A minibinder for a Hydrogenophaga PAP2-family protein

An arginine at the end of a glycine-rich loop was the landmark of this site on a phosphatidic acid phosphatase type 2/haloperoxidase domain-containing protein from Hydrogenophaga. The structures and binding effects described here may be plausible, but all were computed and none measured.

Target sequence: MHDSRCAAATFSTAVDTPPLASNASAWWLGALLLTGLWDLSGLDLAFMQQFGTPHGFAWQHSWVLERVLHEGVRQAATGFFLLIALWTLWPTRWNQPRLVALALPRRERLAVLLSVTLSLAAVNLIKNTSQTSCPWDLQAFGGTAVYVSHWTWGLTDGGTGRCFPGGHASSAFAFLALSLPWLLPHAGTPRRRAVGLRWLAGVLVAGALAGAVQTARGAHYPSHTLWTMVICGGVSLALWRLMRPRRGTA

Starting 70-residue minibinder: SYDDDFDKFRKELKKKFLEFLKKNGLDPDDEEARDYWHKNYGDEYYREFRREHSGLYNQFWYFLFGDPYY

A model of the two together, with the target as the first chain:
């Protein structure tokens, strides 16, 4: 009669897998490096000159950009957040065979919900402490402030501040965590790489578009969108790893 | 809408700043005059605007989805 400790030890060694989390960390570090390189390039202000003049930003009040792609997308993101909360609370015993996303363990669904929440909170905390103002507040673009790097601490720019990083872009990038249960499943859950890559690509595209909308309106520099992506990705990846069940204790 | 109210606020803030400069004989290019204005008046006007547009619902969604001012 086999001892359960004997069976557990044999099973543990037989199912060791390479750490996929190191590959995700490498991609995140690459995104961080890209973001840092853009920031060091000093191209933010020059880039904004494509959309702004000394009279302001012509597209600031475009009906499509302001009402649909800013206000409307914020409302859609709110609804999507509520759907994720429902998804997290949904009892797995009610799952239909065709509702694959509802088959995920509640802990993984909770990790996604917490990652979205903490990503949004992190972006908003940084924004509330920021002393730098948005491009549309600059004298160069019809406002009253002067350009100051978001890395310059302790100096006001003569504007309202609170611009860095990109709040609207976080309405999309906060959902990066939706890719994680499919790309980096915890133990005992099968990987569904294609599903995870579609979530990842869709969120990245949505975040880039949300950021581009705000850049065209004069609300944010391109670096703000990039830093929002990095912050949300970092929070999501860190929380996903912290909520990983310990191996062998189930 | 909130965006419309915020745009009106920004225009009024600029008007108040320019009136401050004219009243005190200051140059709009003077960095110290800009810093003094915003630290002593501009920040308080912004906080007042926030208080006038802060309800329980707005505070909840501000926490989750960021500053509705942008």
């Amino acid at each position: 009669m086999h001892d359960s400790r004997c069976a557990a030890a044999t099973f543990s060694t037989a199912v060791d897998t390479p750490p996929l989390a190191s590959n995700a960390s490498a991609w995140w570090l690459g995104a961080l490096l890209l973001t840092g390189l853009w920031d060091l390039s000093g191209l933010d202000l020059a880039f904004m000159q494509q959309f702004g003049t000394p009279h302001g930003f012509a597209w600031q009040h475009s009906w499509v950009l302001e009402r649909v792609l800013h206000e409307g997308v914020r409302q859609a993101a709110t609804g999507f957040f509520l759907l994720i909360a429902l998804w997290t609370l949904w009892p797995t015993r009610w799952n239909q065979p065709r509702l694959v996303a509802l088959a995920l363990p509640r802990r993984e669904r909770l990790a996604v919900l917490l990652s979205v929440t903490l990503s949004l909170a992190a972006v908003n905390l940084i924004k509330n402490t920021s002393q730098t103002s948005c491009p549309w507040d600059l004298q160069a673009f019809g406002g009253t402030a002067v350009y100051v790097s978001h890395w310059t601490w302790g100096l006001t720019d003569g504007g309202t501040g609170r611009c860095f990083p990109g709040g609207h872009a976080s309405s999309a990038f906060a959902f990066l965590a939706l890719s994680l249960p499919w790309l980096l499943p915890h133990a005992g859950t099968p990987r569904r790489r294609a599903v995870g890559l579609r979530w990842l690509a869709g969120v990245l595209v949505a975040g880039a578009l949300a950021g581009a909308v705000q850049t065209a309106r004069g609300a944010h520099y391109p670096s703000h969108t990039l830093w929002t992506m990095v912050i949300c990705g970092g929070v999501s990846l860190a929380l996903w790893r912290l909520m990983r069940p310990r191996r062998g204790t189930a | 809408s909130y965006d419309d109210d915020f745009d009106k606020f920004r225009k009024e803030l600029k008007k108040k700043f320019l009136e401050f400069l004219k009243k005190n004989g200051l140059d709009p290019d003077d960095e110290e005059a800009r810093d003094y204005w915003h630290k002593n008046y501009g920040d308080e006007y912004y906080r007042e605007f926030r208080r006038e547009h802060s309800g329980l619902y707005n505070q909840f969604w501000y926490f989750l989805f960021g500053d509705p001012y942008y």

Each mutant was built on the best design so far, the baseline, and compared with it. All mutations were in the binder.

1. Y57R, in the binder's third helix, ranked about level with the starting design. Neither version could be placed on the target with confidence, so there were no contacts to compare. The tyrosine stayed.

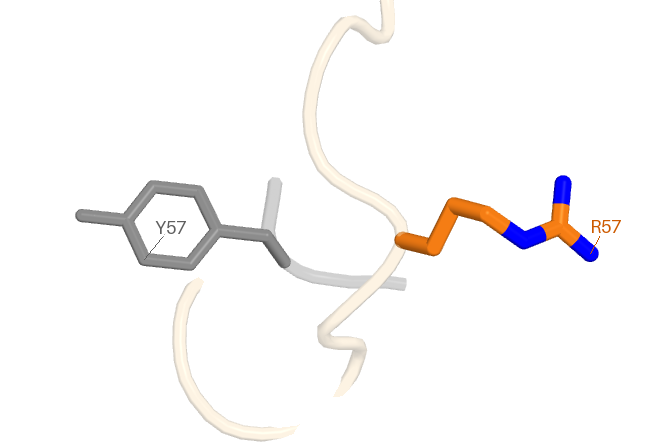
Y57R, with the old side chain gray and the new one orange; target residues, blue in these close-ups, are too distant to appear here. Here and below, any dashes link polar atoms that lie close in one sampled model; the text follows the consensus of the predictions, so the two can differ.

2. L13H, in the first helix, came out ahead in the prediction and became the baseline. The leucine design had no reliable position on the target, whereas the mutant settled with H13 against target G159 and T160 in the glycine-rich loop. Such a loop exposes much of its backbone, which may suit a flat, polar ring better than a branched hydrocarbon.

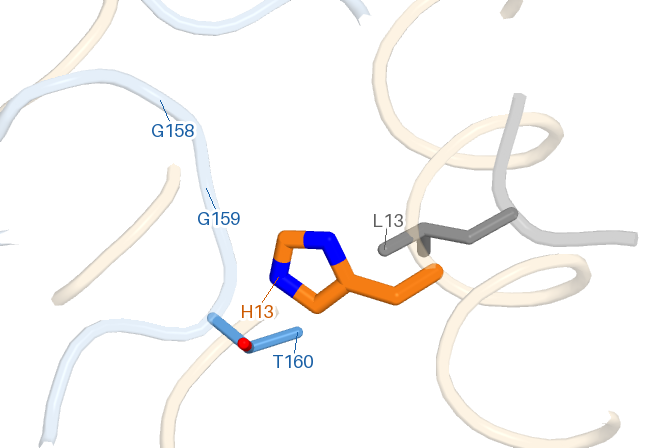
L13H beside target G158, G159 and T160.

3. D35N, in the second helix, ranked better and was carried forward. The aspartate had only grazed target T156. The asparagine hydrogen-bonded to the backbone of target G154 and T156, made further bonds with T156 and lay against L155. An amide can donate hydrogen bonds to backbone carbonyls, which a charged carboxylate cannot, and that was the likely advantage. Elsewhere, binder Y70 gained a hydrogen bond to target T160, while binder F17 left target T144.

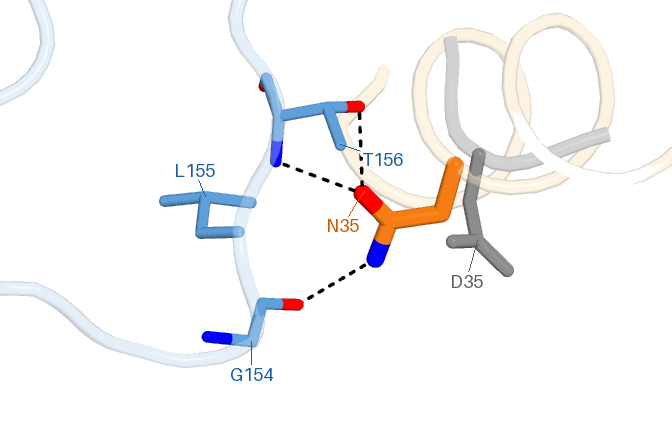
D35N with target G154, L155 and T156.

4. H38E, also in the second helix, was computed to be strongly unfavorable and was dropped. Both side chains rested on target T156, and binder P68 even gained a backbone hydrogen bond to target R74, so the contacts did not explain the result. An added negative charge may have been costly beside this loop.

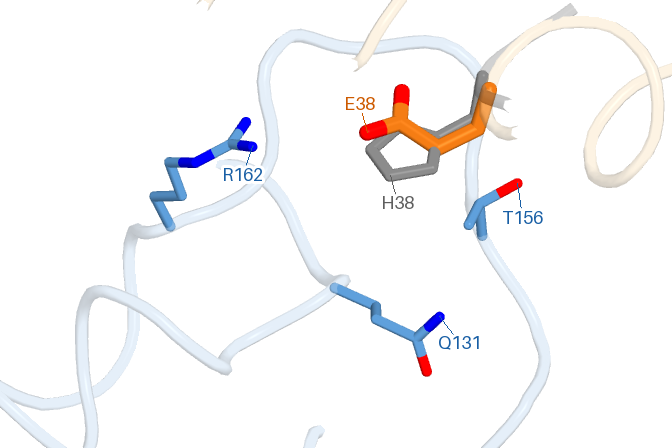
H38E with target Q131, T156 and R162.

5. F9Y with Y62F, in the first and third helices, left the ranking essentially unchanged, and neither was kept. Tyrosine at position 9 leaned on target T160 as phenylalanine had. Removing the hydroxyl at position 62 cost both a hydrogen bond and packing with target N128. That contact was perhaps dispensable, although the two mutations could have offset each other.

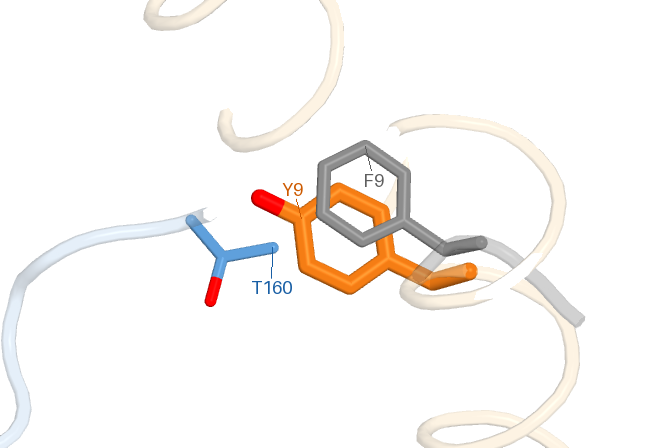
F9Y next to target T160.

6. R10F with F17S, both in the first helix, came out far behind in the prediction. In the baseline, R10 lay against target W136 and formed a salt bridge with D137, while F17 covered target G158. The mutant had no dependable placement and was discarded. Phenylalanine cannot replace an ion pair, and serine offers little packing surface, so either mutation could have been responsible.

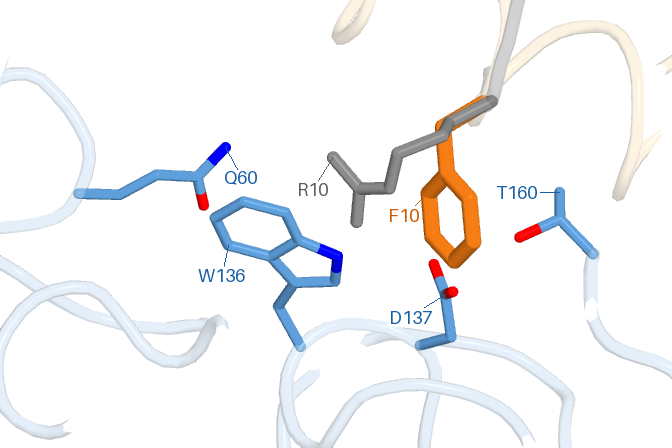
R10F laid onto the earlier design's pose, with target Q60, W136, D137 and T160.

7. Y69Q with Y70Q, in the C-terminal tail, ranked better, and both entered the baseline. Y69 had simply rested on target W136. Q69 kept that contact, hydrogen-bonded to target E66 and R217, and used its backbone to bond to Q214 and R217. Y70 had lain among target K127, C134, W136 and R162, with a hydrogen bond to T160. The slimmer Q70 retained the packing with C134 and hydrogen-bonded to K127, while its backbone still engaged target H168 and H220 and traded G167 for Q214. Flexible amides probably suited this polar pocket, but neither mutation was tested alone, and contacts along the first and third helices also shifted.

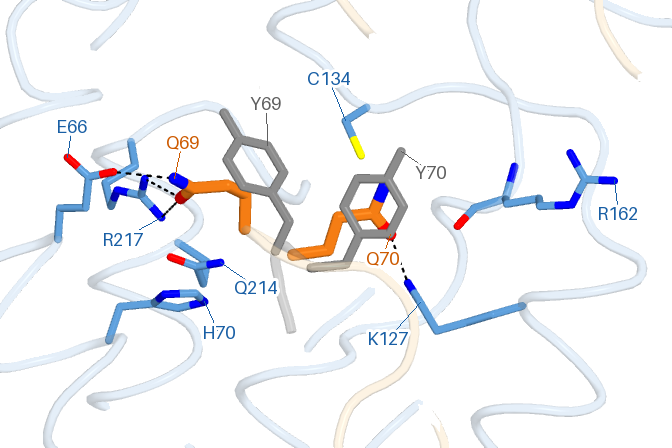
Y69Q and Y70Q among target E66, H70, K127, C134, R162, Q214 and R217.

8. H13I with Y46Q, in the first and second helices, ranked far worse and was set aside. H13 had sat against target G159 and T160, and Y46 against target R162, the arginine closing the glycine-rich loop. With both replaced, the binder's position became uncertain. Isoleucine restored an aliphatic side chain much like the original leucine, and glutamine removed an aromatic face from the arginine. Both were plausible costs, and they could not be separated.

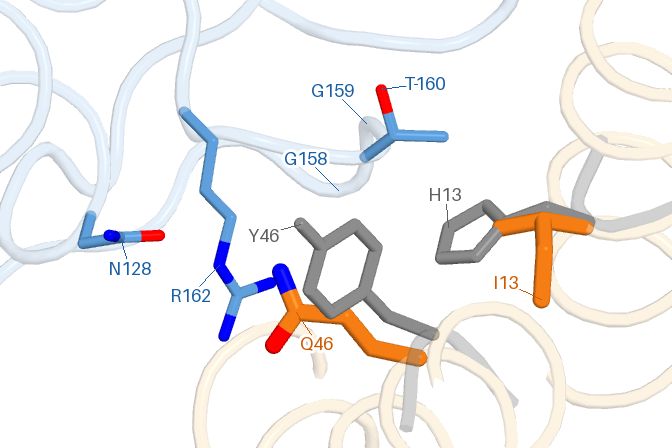
H13I and Y46Q laid onto the earlier design's pose, with target N128, G158, G159, T160 and R162.

9. D43P, in the second helix, was computed to be highly unfavorable, so the aspartate remained. D43 had formed a salt bridge with target R162, and the proline mutant found no convincing position on the target. Proline removes both the charge and the backbone NH that a helix normally uses, so the damage may have been to the interface, the fold or both.

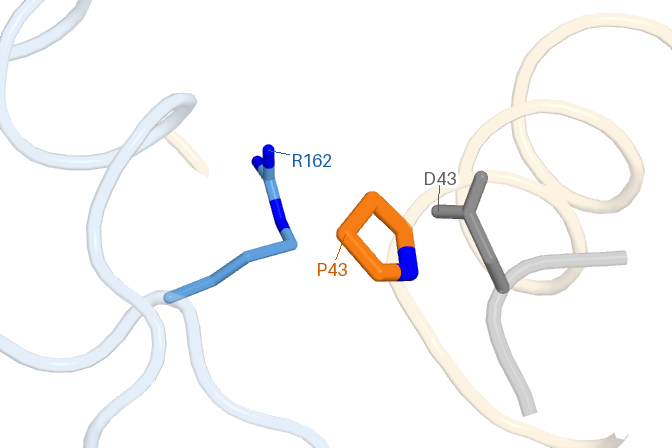
D43P near target R162.

10. K14Q with W61Q, in the first and third helices, was computed to be favorable and became the baseline. K14 had hydrogen-bonded to the backbone of target G142; Q14 bonded to target D137 instead and stayed against T144. W61 had lain on target R74 and Q75, whereas Q61 hydrogen-bonded to R74 and T78. Nearby, binder F60 reached target L82, binder F65 reached target L120, and the backbone of binder L64 bonded to target N124. Binder F63 left target T117, and the tail gave up backbone bonds to target Q214 and R217. Removing the bulky indole may have let the third helix seat better, although the gain could be assigned only to the pair.

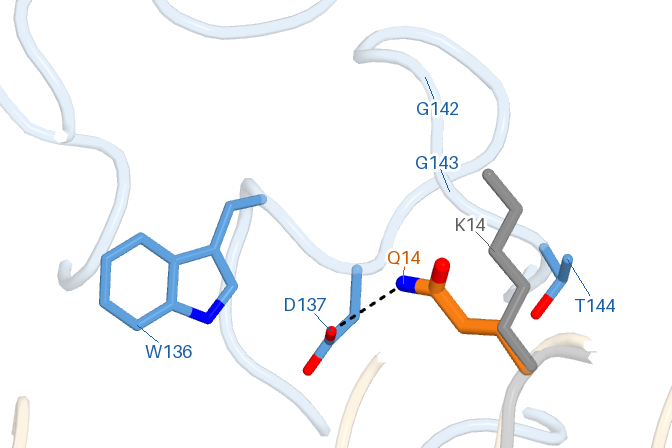
K14Q with target W136, D137, G142, G143 and T144.

11. F60E, in the third helix, ranked worse and was not kept. The phenylalanine had covered target T78, F81 and L82, but glutamate only brushed T78. Binder L64 also came away from target F81, and the backbones of L64 and G66 lost their hydrogen bonds to target N124. A carboxylate was presumably a poor match for this largely hydrophobic patch, and its neighbors seemed to loosen with it.

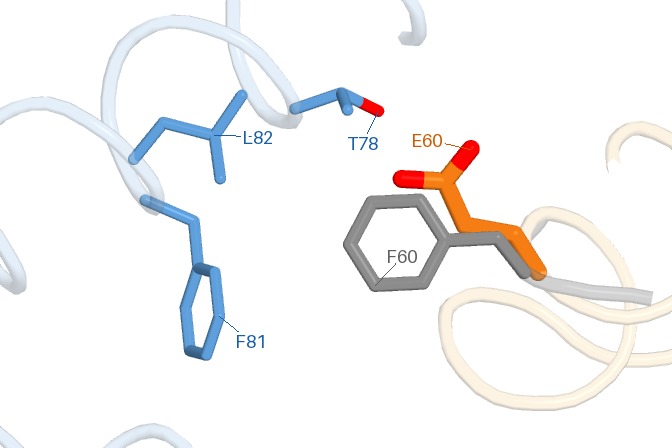
F60E facing target T78, F81 and L82.

12. N35S with Q70D, in the second helix and the tail, came out behind in the prediction, leaving the baseline in place. Serine kept only its backbone hydrogen bond to target T156, losing those the asparagine side chain had made with G154 and T156. D70 looked well accommodated, with a salt bridge to target K127 and hydrogen bonds to H70, G167, H168 and H220. However, binder Q69 lost its bond to target E66, and binder L64 its bond to target N124. The shortened side chain at position 35 was a reasonable suspect, but the aspartate could not be cleared.

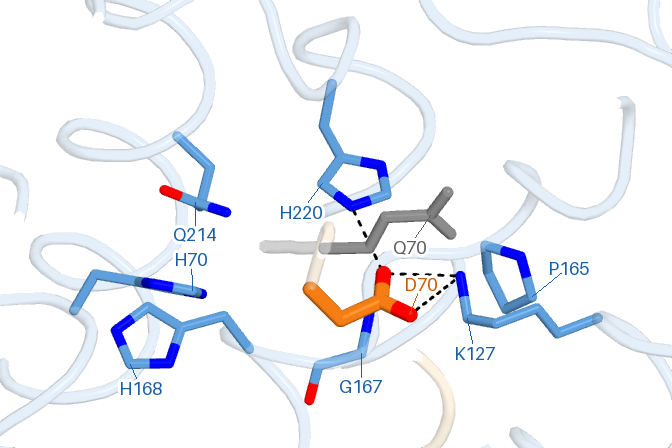
Q70D among target H70, K127, P165, G167, H168, Q214 and H220.

13. H13K, in the first helix, was computed to be unfavorable, and histidine was retained. Lysine still touched target T160 but no longer G159. Binder R10 and Y46 moved onto T160 as binder F9 left it, binder R34 lost target G158, and binder R50 came close to the like-charged target R162. Taken with the leucine and isoleucine designs, this suggested that the compact ring mattered and that polarity alone was not enough.

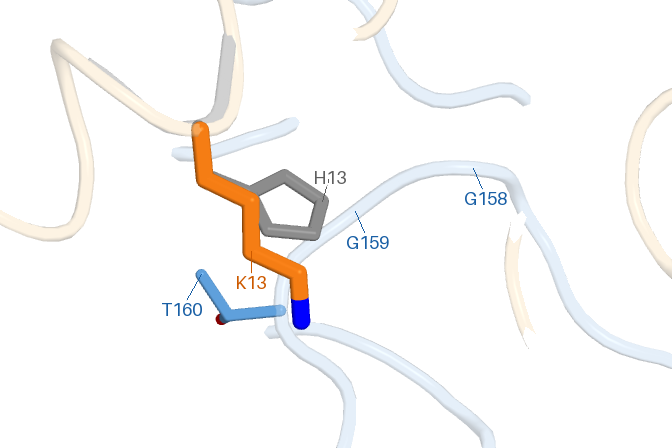
H13K beside target G158, G159 and T160.

14. Q70M, at the C terminus, made no real difference to the ranking, so glutamine stayed. Methionine lost the hydrogen bond to target K127 but added packing with R162. It kept the contact with target C134 and the backbone bonds to G167, H168 and H220. The main chain seemed to do much of the work here, leaving some freedom in the side chain.

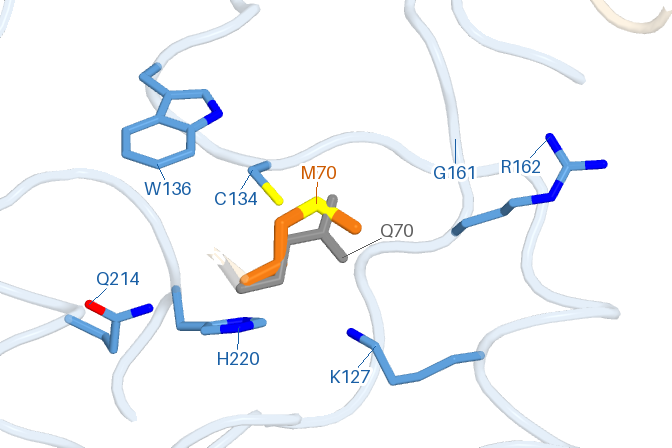
Q70M with target K127, C134, W136, G161, R162, Q214 and H220.

15. F9L with F63R, in the first and third helices, ranked worse and was rejected. F9 had rested on target T160, while leucine found no lasting partner. R63 kept the backbone hydrogen bond that F63 had made to target N124. Binder H13 also lost target G159 and binder Q61 its bond to target R74, although binder S1 picked up target R67 and E71. Since a tyrosine at position 9 had been tolerated, losing the ring may have hurt, but a cost from the arginine could not be excluded.

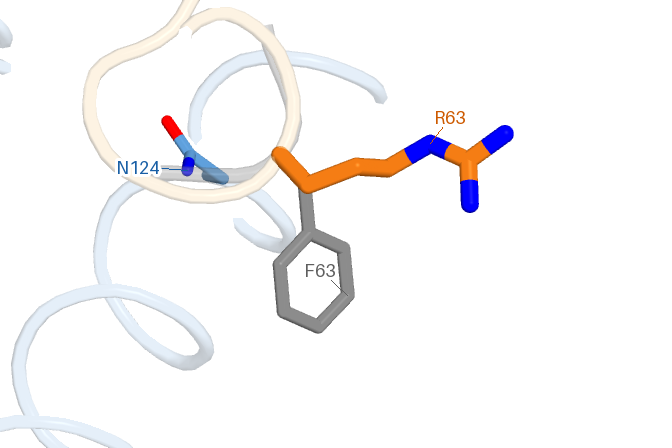
F63R next to target N124.

The best design overall was mutant 10, which carried L13H, K14Q, D35N, W61Q, Y69Q and Y70Q. It ranked far better than the start and had a confidently predicted interface.

Final sequence: SYDDDFDKFRKEHQKKFLEFLKKNGLDPDDEEARNYWHKNYGDEYYREFRREHSGLYNQFQYFLFGDPQQ

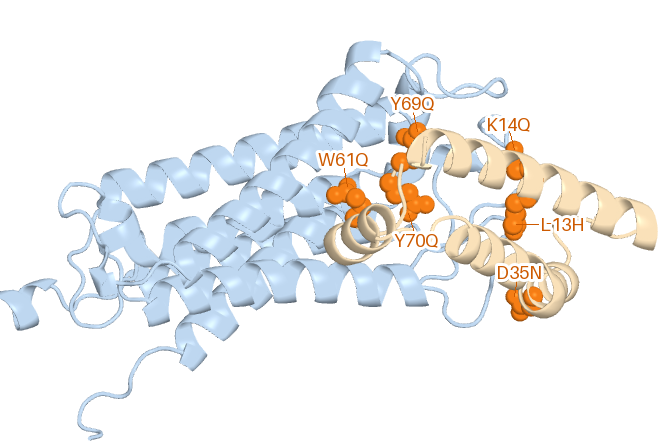
The final complex, with the target pale blue, the binder pale orange and the side chains that differ from the start as orange spheres.

Along the target loop from G154 to R162, the predictions favored a histidine at binder position 13 and a hydrogen-bond-donating asparagine at 35, the two gains traced to single mutations. They also favored keeping H38 against target T156 and D43 paired with target R162. Support for R10 and for the aromatic rings at binder positions 9, 17 and 46 came only from double mutants and was less certain.

Against the target helices, the predictions favored a hydrophobic ring at binder position 60, with L64 and F65 packed alongside it. Glutamines did well as pairs at 14 and 61 and at 69 and 70, where they found polar partners, and the last residue's backbone met target H168 and H220 with every side chain tried. The changes to avoid, as modelled, were glutamate at 38 or 60, proline at 43 and lysine at 13. Shortening N35 or removing the first helix's aromatic rings also called for caution.